# Mutating a nanobody against a metal-dependent transcriptional regulator

The target is a metal-dependent transcriptional regulator from Actinomycetota.

Target sequence: MEERMGAVKGSSPKTSKGTLGKDQFGEYLKHILRLEHVSSPVSTSALSESMKVAPSTVTDMLKRLAGKKLINYVPYHGITLTPEGEKLAVKAIRRHRIVERFLTDMLGFEWHEAHEEALLFENDISDEVERRLYSALNRPKVCPHGYPIPTKVEDVLVEEVTLYSLEPGEQAEVMSVKDDDPEMLRFMASLGIKPGVKVKVEVKDPFKGPMQTMVGKQKRTVGWHLANAVFVKKLR

Starting nanobody, numbered sequentially rather than by an antibody scheme: QLQLVESGGGLVQAGGSLRLSCTASGSSDVMGWFRQGPGKEREFVAVILKVGGFRYYVDSVKGRFTISRDNAKNTLYLQMNSLKSEDTAVYYCAAFKTGPEPQRYWGKGTRVTVSS

A model of the two together, with the target as the first chain:
Amino acid sequence: MEERMGAVKGSSPKTSKGTLGKDQFGEYLKHILRLEHVSSPVSTSALSESMKVAPSTVTDMLKRLAGKKLINYVPYHGITLTPEGEKLAVKAIRRHRIVERFLTDMLGFEWHEAHEEALLFENDISDEVERRLYSALNRPKVCPHGYPIPTKVEDVLVEEVTLYSLEPGEQAEVMSVKDDDPEMLRFMASLGIKPGVKVKVEVKDPFKGPMQTMVGKQKRTVGWHLANAVFVKKLR
Amino acid sequence: QLQLVESGGGLVQAGGSLRLSCTASGSSDVMGWFRQGPGKEREFVAVILKVGGFRYYVDSVKGRFTISRDNAKNTLYLQMNSLKSEDTAVYYCAAFKTGPEPQRYWGKGTRVTVSS
């Protein structure tokens, strides 16, 4: 498929807002799956906040998703995924994460750009294109931010231990990072924080104070907010 | 192993057009164009898949550049219209081969200079 969008001077083509023919079922299902893991059933307000979309728009889409039997939607009782809805959510997450890897590994996008850029065109990619991209990338196991590229729902449901939860003297490996704040991702990169890097907490100031942390071989001061956006696996 | 040869670069006035070509010695599922401007790192310009018609462009060239390929001739093209001085760069053809050991192949580049 050719990208024949009449590019509006760099402002409108980057969002699904204003694109009437674009199907957003996958985007909703991804958010519902993630929220359902935290608190089920999912409230309409939680979904509206998560997606940053007006409640009336959310309600209209929920009716469409229910009509397609992808969700169970009962007013005042919230939202759950059907088995088919869950399957499509996992598929949408898989495609999103493969496209992110393509953008960073092949096209040279920075990891703070990958999430939003992937959203612009991932729904235009066929299953065949996705398979070819995945193979060309040598079948990666994780996205640029460290999250698994899933084949089943269990691959999406990951227990997360934050860097902040470590005590002085403890060591860990960075597994994943929150991917929803481009400026924070840029700052993490400047500190050398990325999936696979070893970290060791040396000093932890009280009252949500900063942490003196070895990141690889570099000594860094890591603030409370950043430390809660980095997820680790304790060594030993 | 995969040879890529670019051609079609040259000097052109702003607002003008130029068509780049890249002939590959074999087939590749993913091909694209990158460029390196004076004092800059190599940056992505456009990519095209062999099958499915998928094409993707960096924002700065959308609507002005068109990537295409002739699979029978193993040839990649870049039609560049409405050229600007910031498009001045060495343009590199790239090919990405799938497999257990994915490999990235580059041509030697072709120089495009856009004068004001």

Every structure and every effect on binding described here is computed, not measured.

## 1. Positions 55 and 102

The binder changes R to K at position 55 and P to I at position 102. R55 has no stable target contact, while P102 rests against target N138. The pair is expected to enhance affinity and becomes the incumbent, the design later variants build on.

The pose shifts, and I102 meets target M106 and L137. Binder T98 moves from target S135 and A136 to N138, which also hydrogen-bonds to the backbone of binder G99. K55 stays unengaged, so the new hydrophobic packing is a plausible cause, though neither mutation is tested alone.

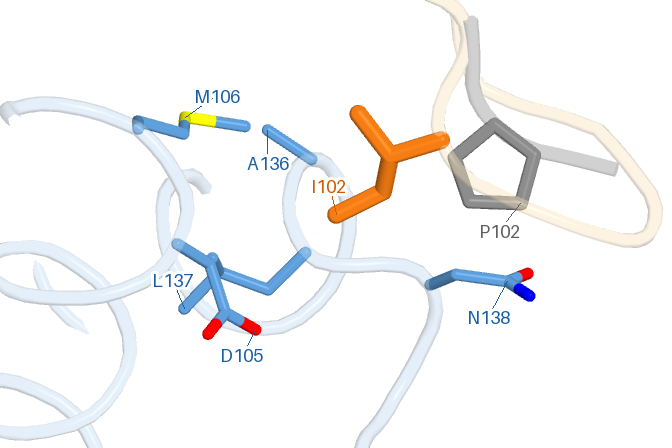
P to I at position 102 near target M106, L137 and N138, with the old binder overlaid on the new pose (old side chain gray, new orange, target residues blue). In every panel, a dashed line is a polar contact in that particular model; the text goes by what most predictions agree on, which may be fewer bonds.

## 2. Positions 96 and 101

Next come F to E at position 96 and E to P at position 101. Binder F96 lies against target M106, and E101 grazes target N138. This variant is predicted to be severely damaging.

No reliable pose emerges. A charge beside methionine may be costly, or proline may distort the loop.

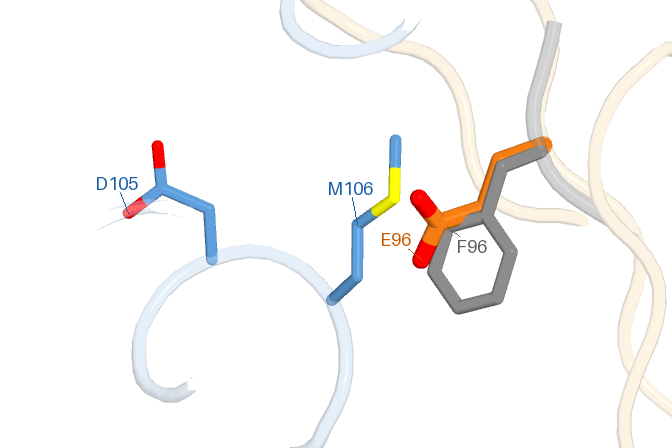
F to E at position 96, overlaid on the earlier pose beside target D105 and M106.

## 3. Position 47

The sole mutation is V to L at position 47, where valine touches target F102 and L107. It is expected to reduce affinity sharply.

Leucine reaches the same partners, but the pose moves: binder F54 loses target F102, and binder T98 trades target N138 for A136. The longer side chain probably fits only by displacing its neighbors.

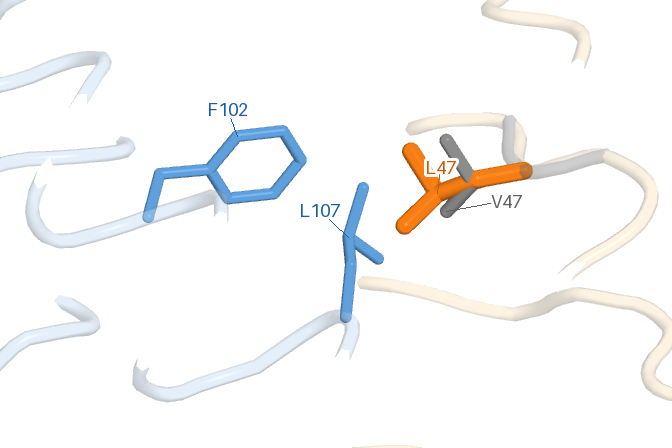
V to L at position 47 by target F102 and L107, with the old binder overlaid on the new pose.

## 4. Positions 54 and 98

This variant combines F to L at position 54 with T to V at position 98. F54 nestles among target F102, F121, I125 and V129, while T98 touches target N138. The combination is predicted to be very harmful.

L54 keeps only target F121 and I125, and V98 sits against target S135 and A136. Leucine seems too small to span the hydrophobic patch, although losing the threonine hydroxyl may also matter.

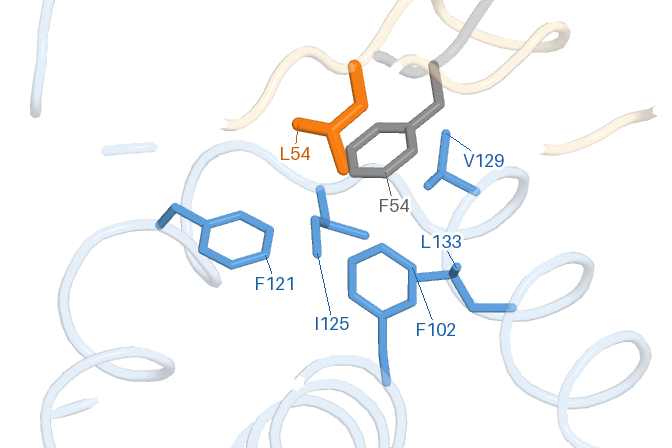
F to L at position 54 among target F102, F121, I125, V129 and L133.

## 5. Positions 49 and 102

The mutations are L to R at position 49 and I to L at position 102. Binder L49 contacts target L133, and binder I102 contacts target M106 and L137. A large reduction in affinity is expected.

The binder cannot be placed with confidence. Putting charged arginine against a hydrophobic surface is the likelier problem, but the change at 102 cannot be excluded.

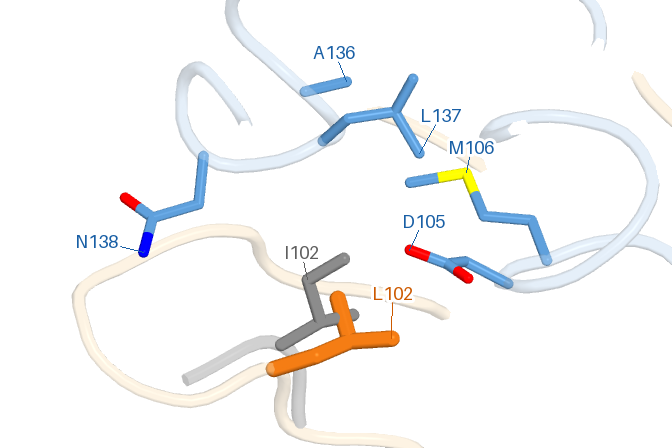
I to L at position 102, overlaid on the earlier pose near target M106 and L137.

## 6. Position 52

Here the binder changes G to A at position 52, where glycine makes no lasting target contact. The mutation is predicted to be helpful and joins the incumbent.

The added methyl group lightly brushes target E128 and V129. It may fill a little space at the interface edge, or steady the loop carrying binder F54.

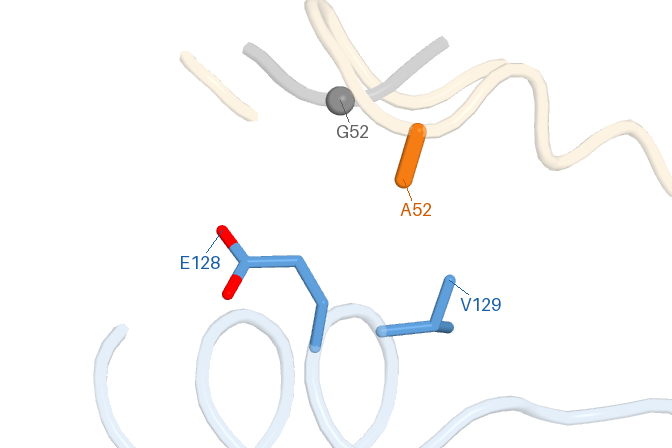
G to A at position 52 beside target E128 and V129.

## 7. Positions 56 and 101

Y to V at position 56 accompanies E to R at position 101. Y56 leans on target L107 and F121 and hydrogen-bonds to target E117, whereas E101 only skims target N138. Together they are predicted to be highly damaging.

In a shifted pose, V56 touches target F102 and F121, and binder F54 loses F102. Valine lacks tyrosine's reach and hydroxyl, a likely cost, though the charge reversal at 101 could contribute.

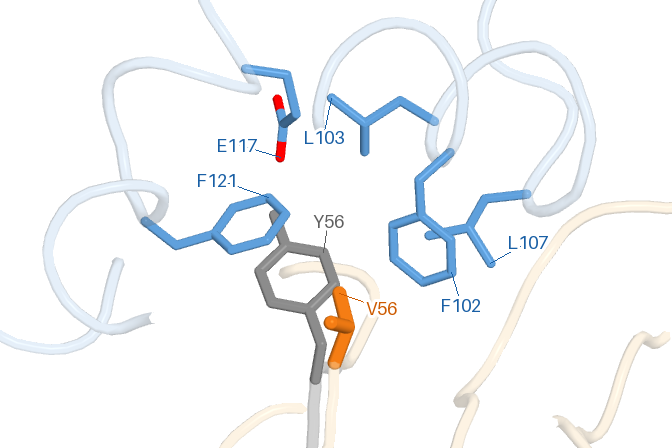
Y to V at position 56 near target F102, L107, E117 and F121.

## 8. Positions 30 and 51

This variant makes V to L at position 30 and V to D at position 51. The valines touch target M106 and R132, respectively. The pair is predicted to be tolerated, with essentially no change, so the incumbent stays.

L30 keeps target M106, while D51 only grazes target R132. That arginine gains a salt bridge with binder D29, contact with L49 and a hydrogen bond to the K50 backbone. Meanwhile, binder V47 loses target F102 and binder L49 loses target L133, so gains and losses may cancel.

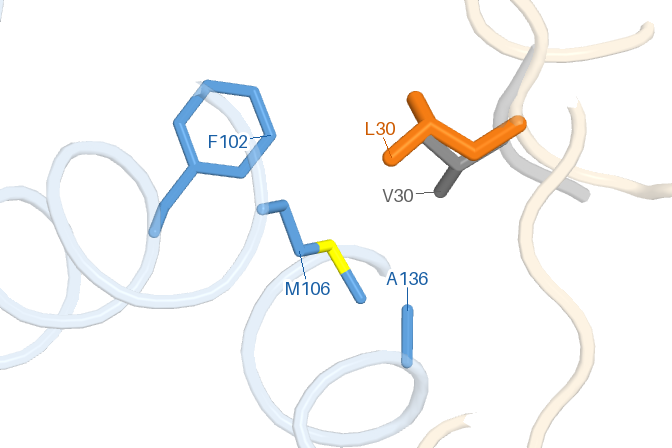
V to L at position 30 with target F102, M106 and A136.

## 9. Positions 30 and 104

Now V to E at position 30 is paired with R to Q at position 104. V30 adjoins target M106, and R104 hydrogen-bonds to the backbone of target D105. Affinity is expected to be greatly reduced.

There is no trustworthy pose to inspect. Since leucine is accepted at 30 in variant 8, that site may need a nonpolar residue. Shorter, neutral glutamine might also miss target D105.

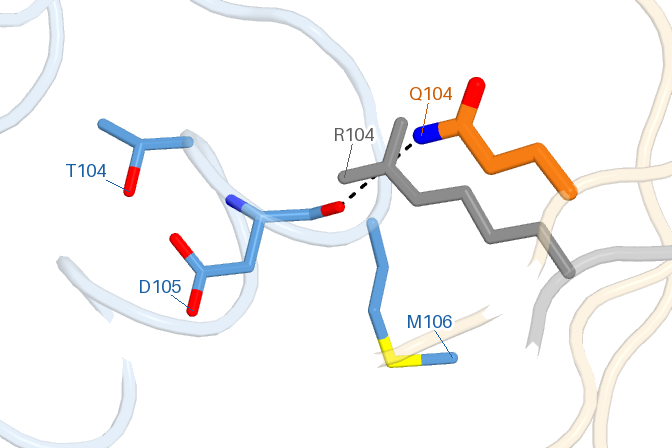
R to Q at position 104 near target T104, D105 and M106.

## 10. Positions 51 and 56

The binder takes V to T at position 51 and Y to G at position 56. V51 touches target R132, and Y56 engages target L107, F121 and E117. This variant is predicted to be harmful.

T51 hydrogen-bonds to target R132, but G56 scarcely reaches target F121, and binder F54 loses target F102. Losing tyrosine probably outweighs the new bond. The penalty is milder than in variant 7, but different partner mutations prevent ranking glycine against valine.

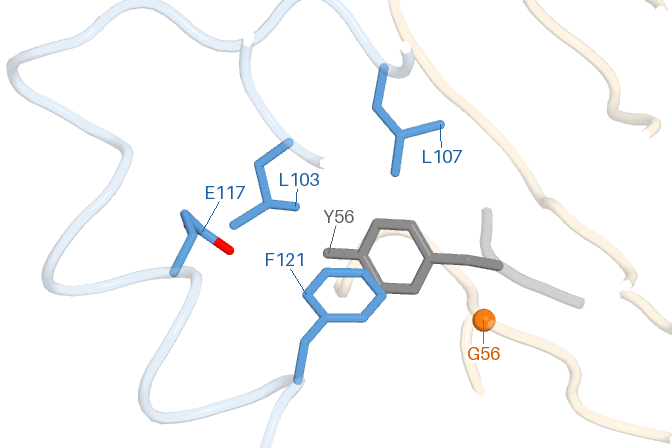
Y to G at position 56 with target L103, L107, E117 and F121.

## 11. Position 47

V to A at position 47 alters the side chain lying against target F102 and L107. It is predicted to be strongly damaging.

Alanine retains only a glancing contact with L107. Binder L49 picks up target F102 as binder F54 loses it, and binder Y56 adds packing with target L103 and E117. With both alanine and leucine faring badly, this site appears to select closely for size and shape.

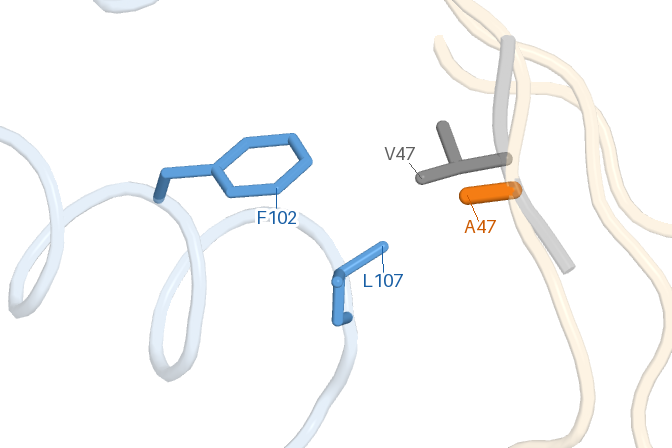
V to A at position 47 beside target F102 and L107.

## 12. Positions 29 and 96

The changes are D to E at position 29 and F to P at position 96. D29 has no persistent target partner, while F96 contacts target M106. They are expected to reduce affinity substantially.

E29 lies against target R132 and forms a salt bridge, and P96 still touches M106, so the contacts do not explain the result. Proline may disturb the backbone or fill less space than the aromatic ring.

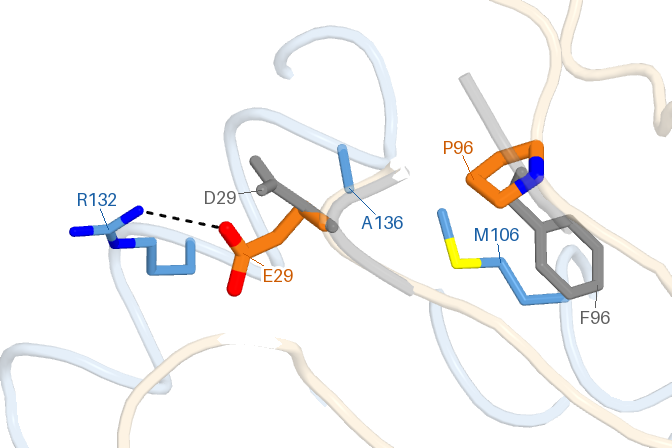
F to P at position 96 and D to E at position 29, with target M106, R132 and A136.

## 13. Position 96

F to W at position 96 enlarges the ring that meets target M106. The mutation is predicted to be harmless but brings no clear gain, and is not kept.

Tryptophan preserves that contact, although binder F44 loses target F109 and binder R104 loses its hydrogen bond to target D105. Alongside the glutamate and proline variants, this suggests a preference for a large hydrophobic side chain.

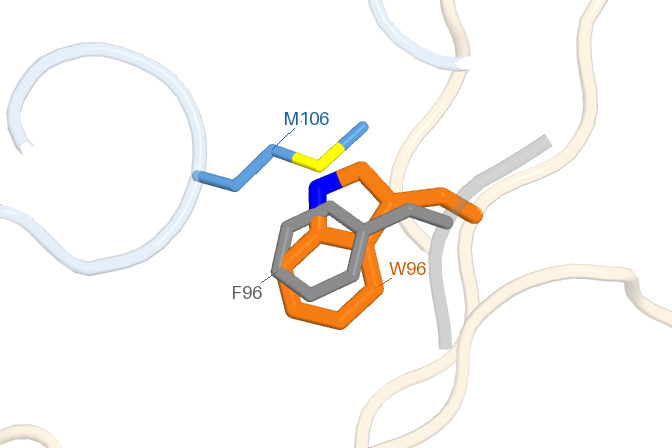
F to W at position 96 beside target M106.

## 14. Position 54

F to S at position 54 replaces the ring spanning target F102, F121, I125 and V129. On its own, it is predicted to be very harmful.

Serine just brushes V129. The pose shifts, binder Y56 loses target L107, and binder G99 loses its backbone bond to target N138. As variant 4 suggests, broad hydrophobic coverage here probably anchors the binder.

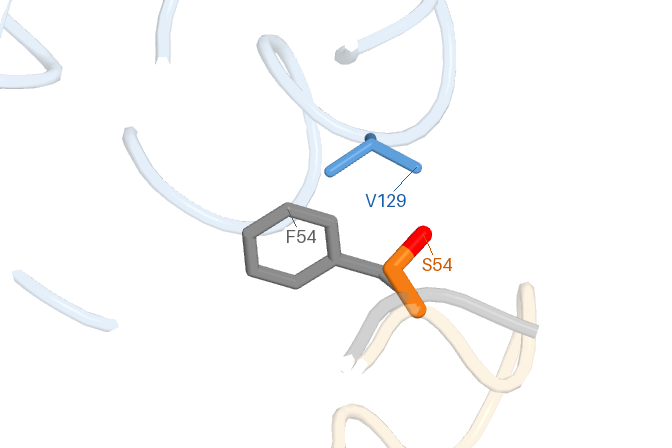
F to S at position 54 near target V129, with the old binder overlaid on the new pose.

## 15. Positions 100 and 103

P to E at position 100 comes with Q to Y at position 103. The P100 backbone hydrogen-bonds to target N138, and Q103 has no consistent target contact. The pair is predicted to be advantageous and becomes the incumbent.

E100 keeps the backbone bond, and Y103 remains unengaged. Binder T98 gains a hydrogen bond to the backbone of target A136, while binder G99 loses its bond to target N138. Removing proline may let the loop settle differently, but neither mutation can be credited alone.

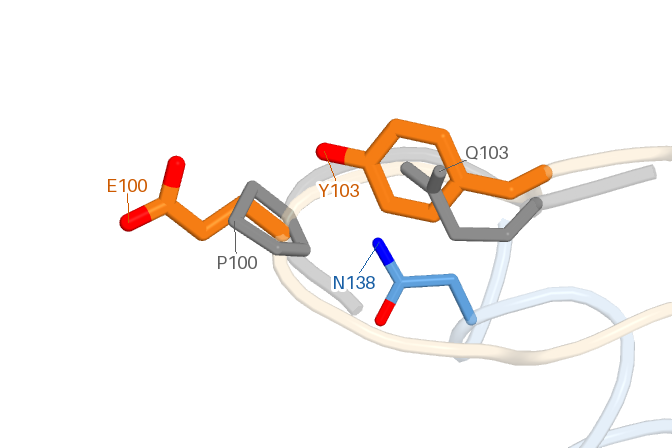
P to E at position 100 and Q to Y at position 103, with target N138.

## What the predictions favor

Variant 15 is the best overall and is expected to enhance affinity greatly over the start. Its new residues are A52, K55, E100, I102 and Y103.

Final sequence: QLQLVESGGGLVQAGGSLRLSCTASGSSDVMGWFRQGPGKEREFVAVILKVAGFKYYVDSVKGRFTISRDNAKNTLYLQMNSLKSEDTAVYYCAAFKTGEEIYRYWGKGTRVTVSS

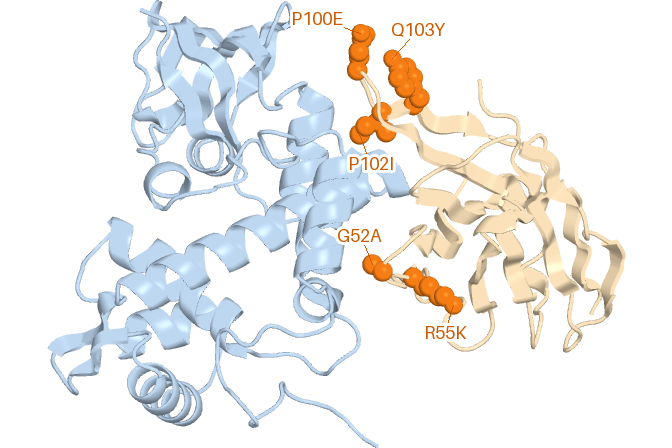
The whole final complex, with the target pale blue, the binder pale orange and side chains differing from the start as orange spheres.

The predictions favor a closely fitted hydrophobic center. The clearest requirements are binder V47, sized to fit target F102 and L107, and binder F54, whose ring covers target F102, F121, I125 and V129. Paired mutations also support tyrosine at 56, which combines packing with a hydrogen bond to target E117. Binder F34 and F44 touch target L107 but are untested.

Around this center, the favored binder has nonpolar residues at 30 and 49, facing target M106 and L133, and an aromatic ring at 96. It has alanine at 52 and isoleucine at 102, the latter beside target L137 and N138. Hydrogen bonds link binder T98, the backbone at 100 and R104 to target A136, N138 and D105, respectively.

The predictions argue against resizing 47 or shrinking 54 and, less directly, against shrinking 56, placing proline at 96, or putting charges at 30, 49 or 96. They favor preserving hydrophobic fit over adding polar contacts to target R132, since no variant that adds one is predicted to bind better.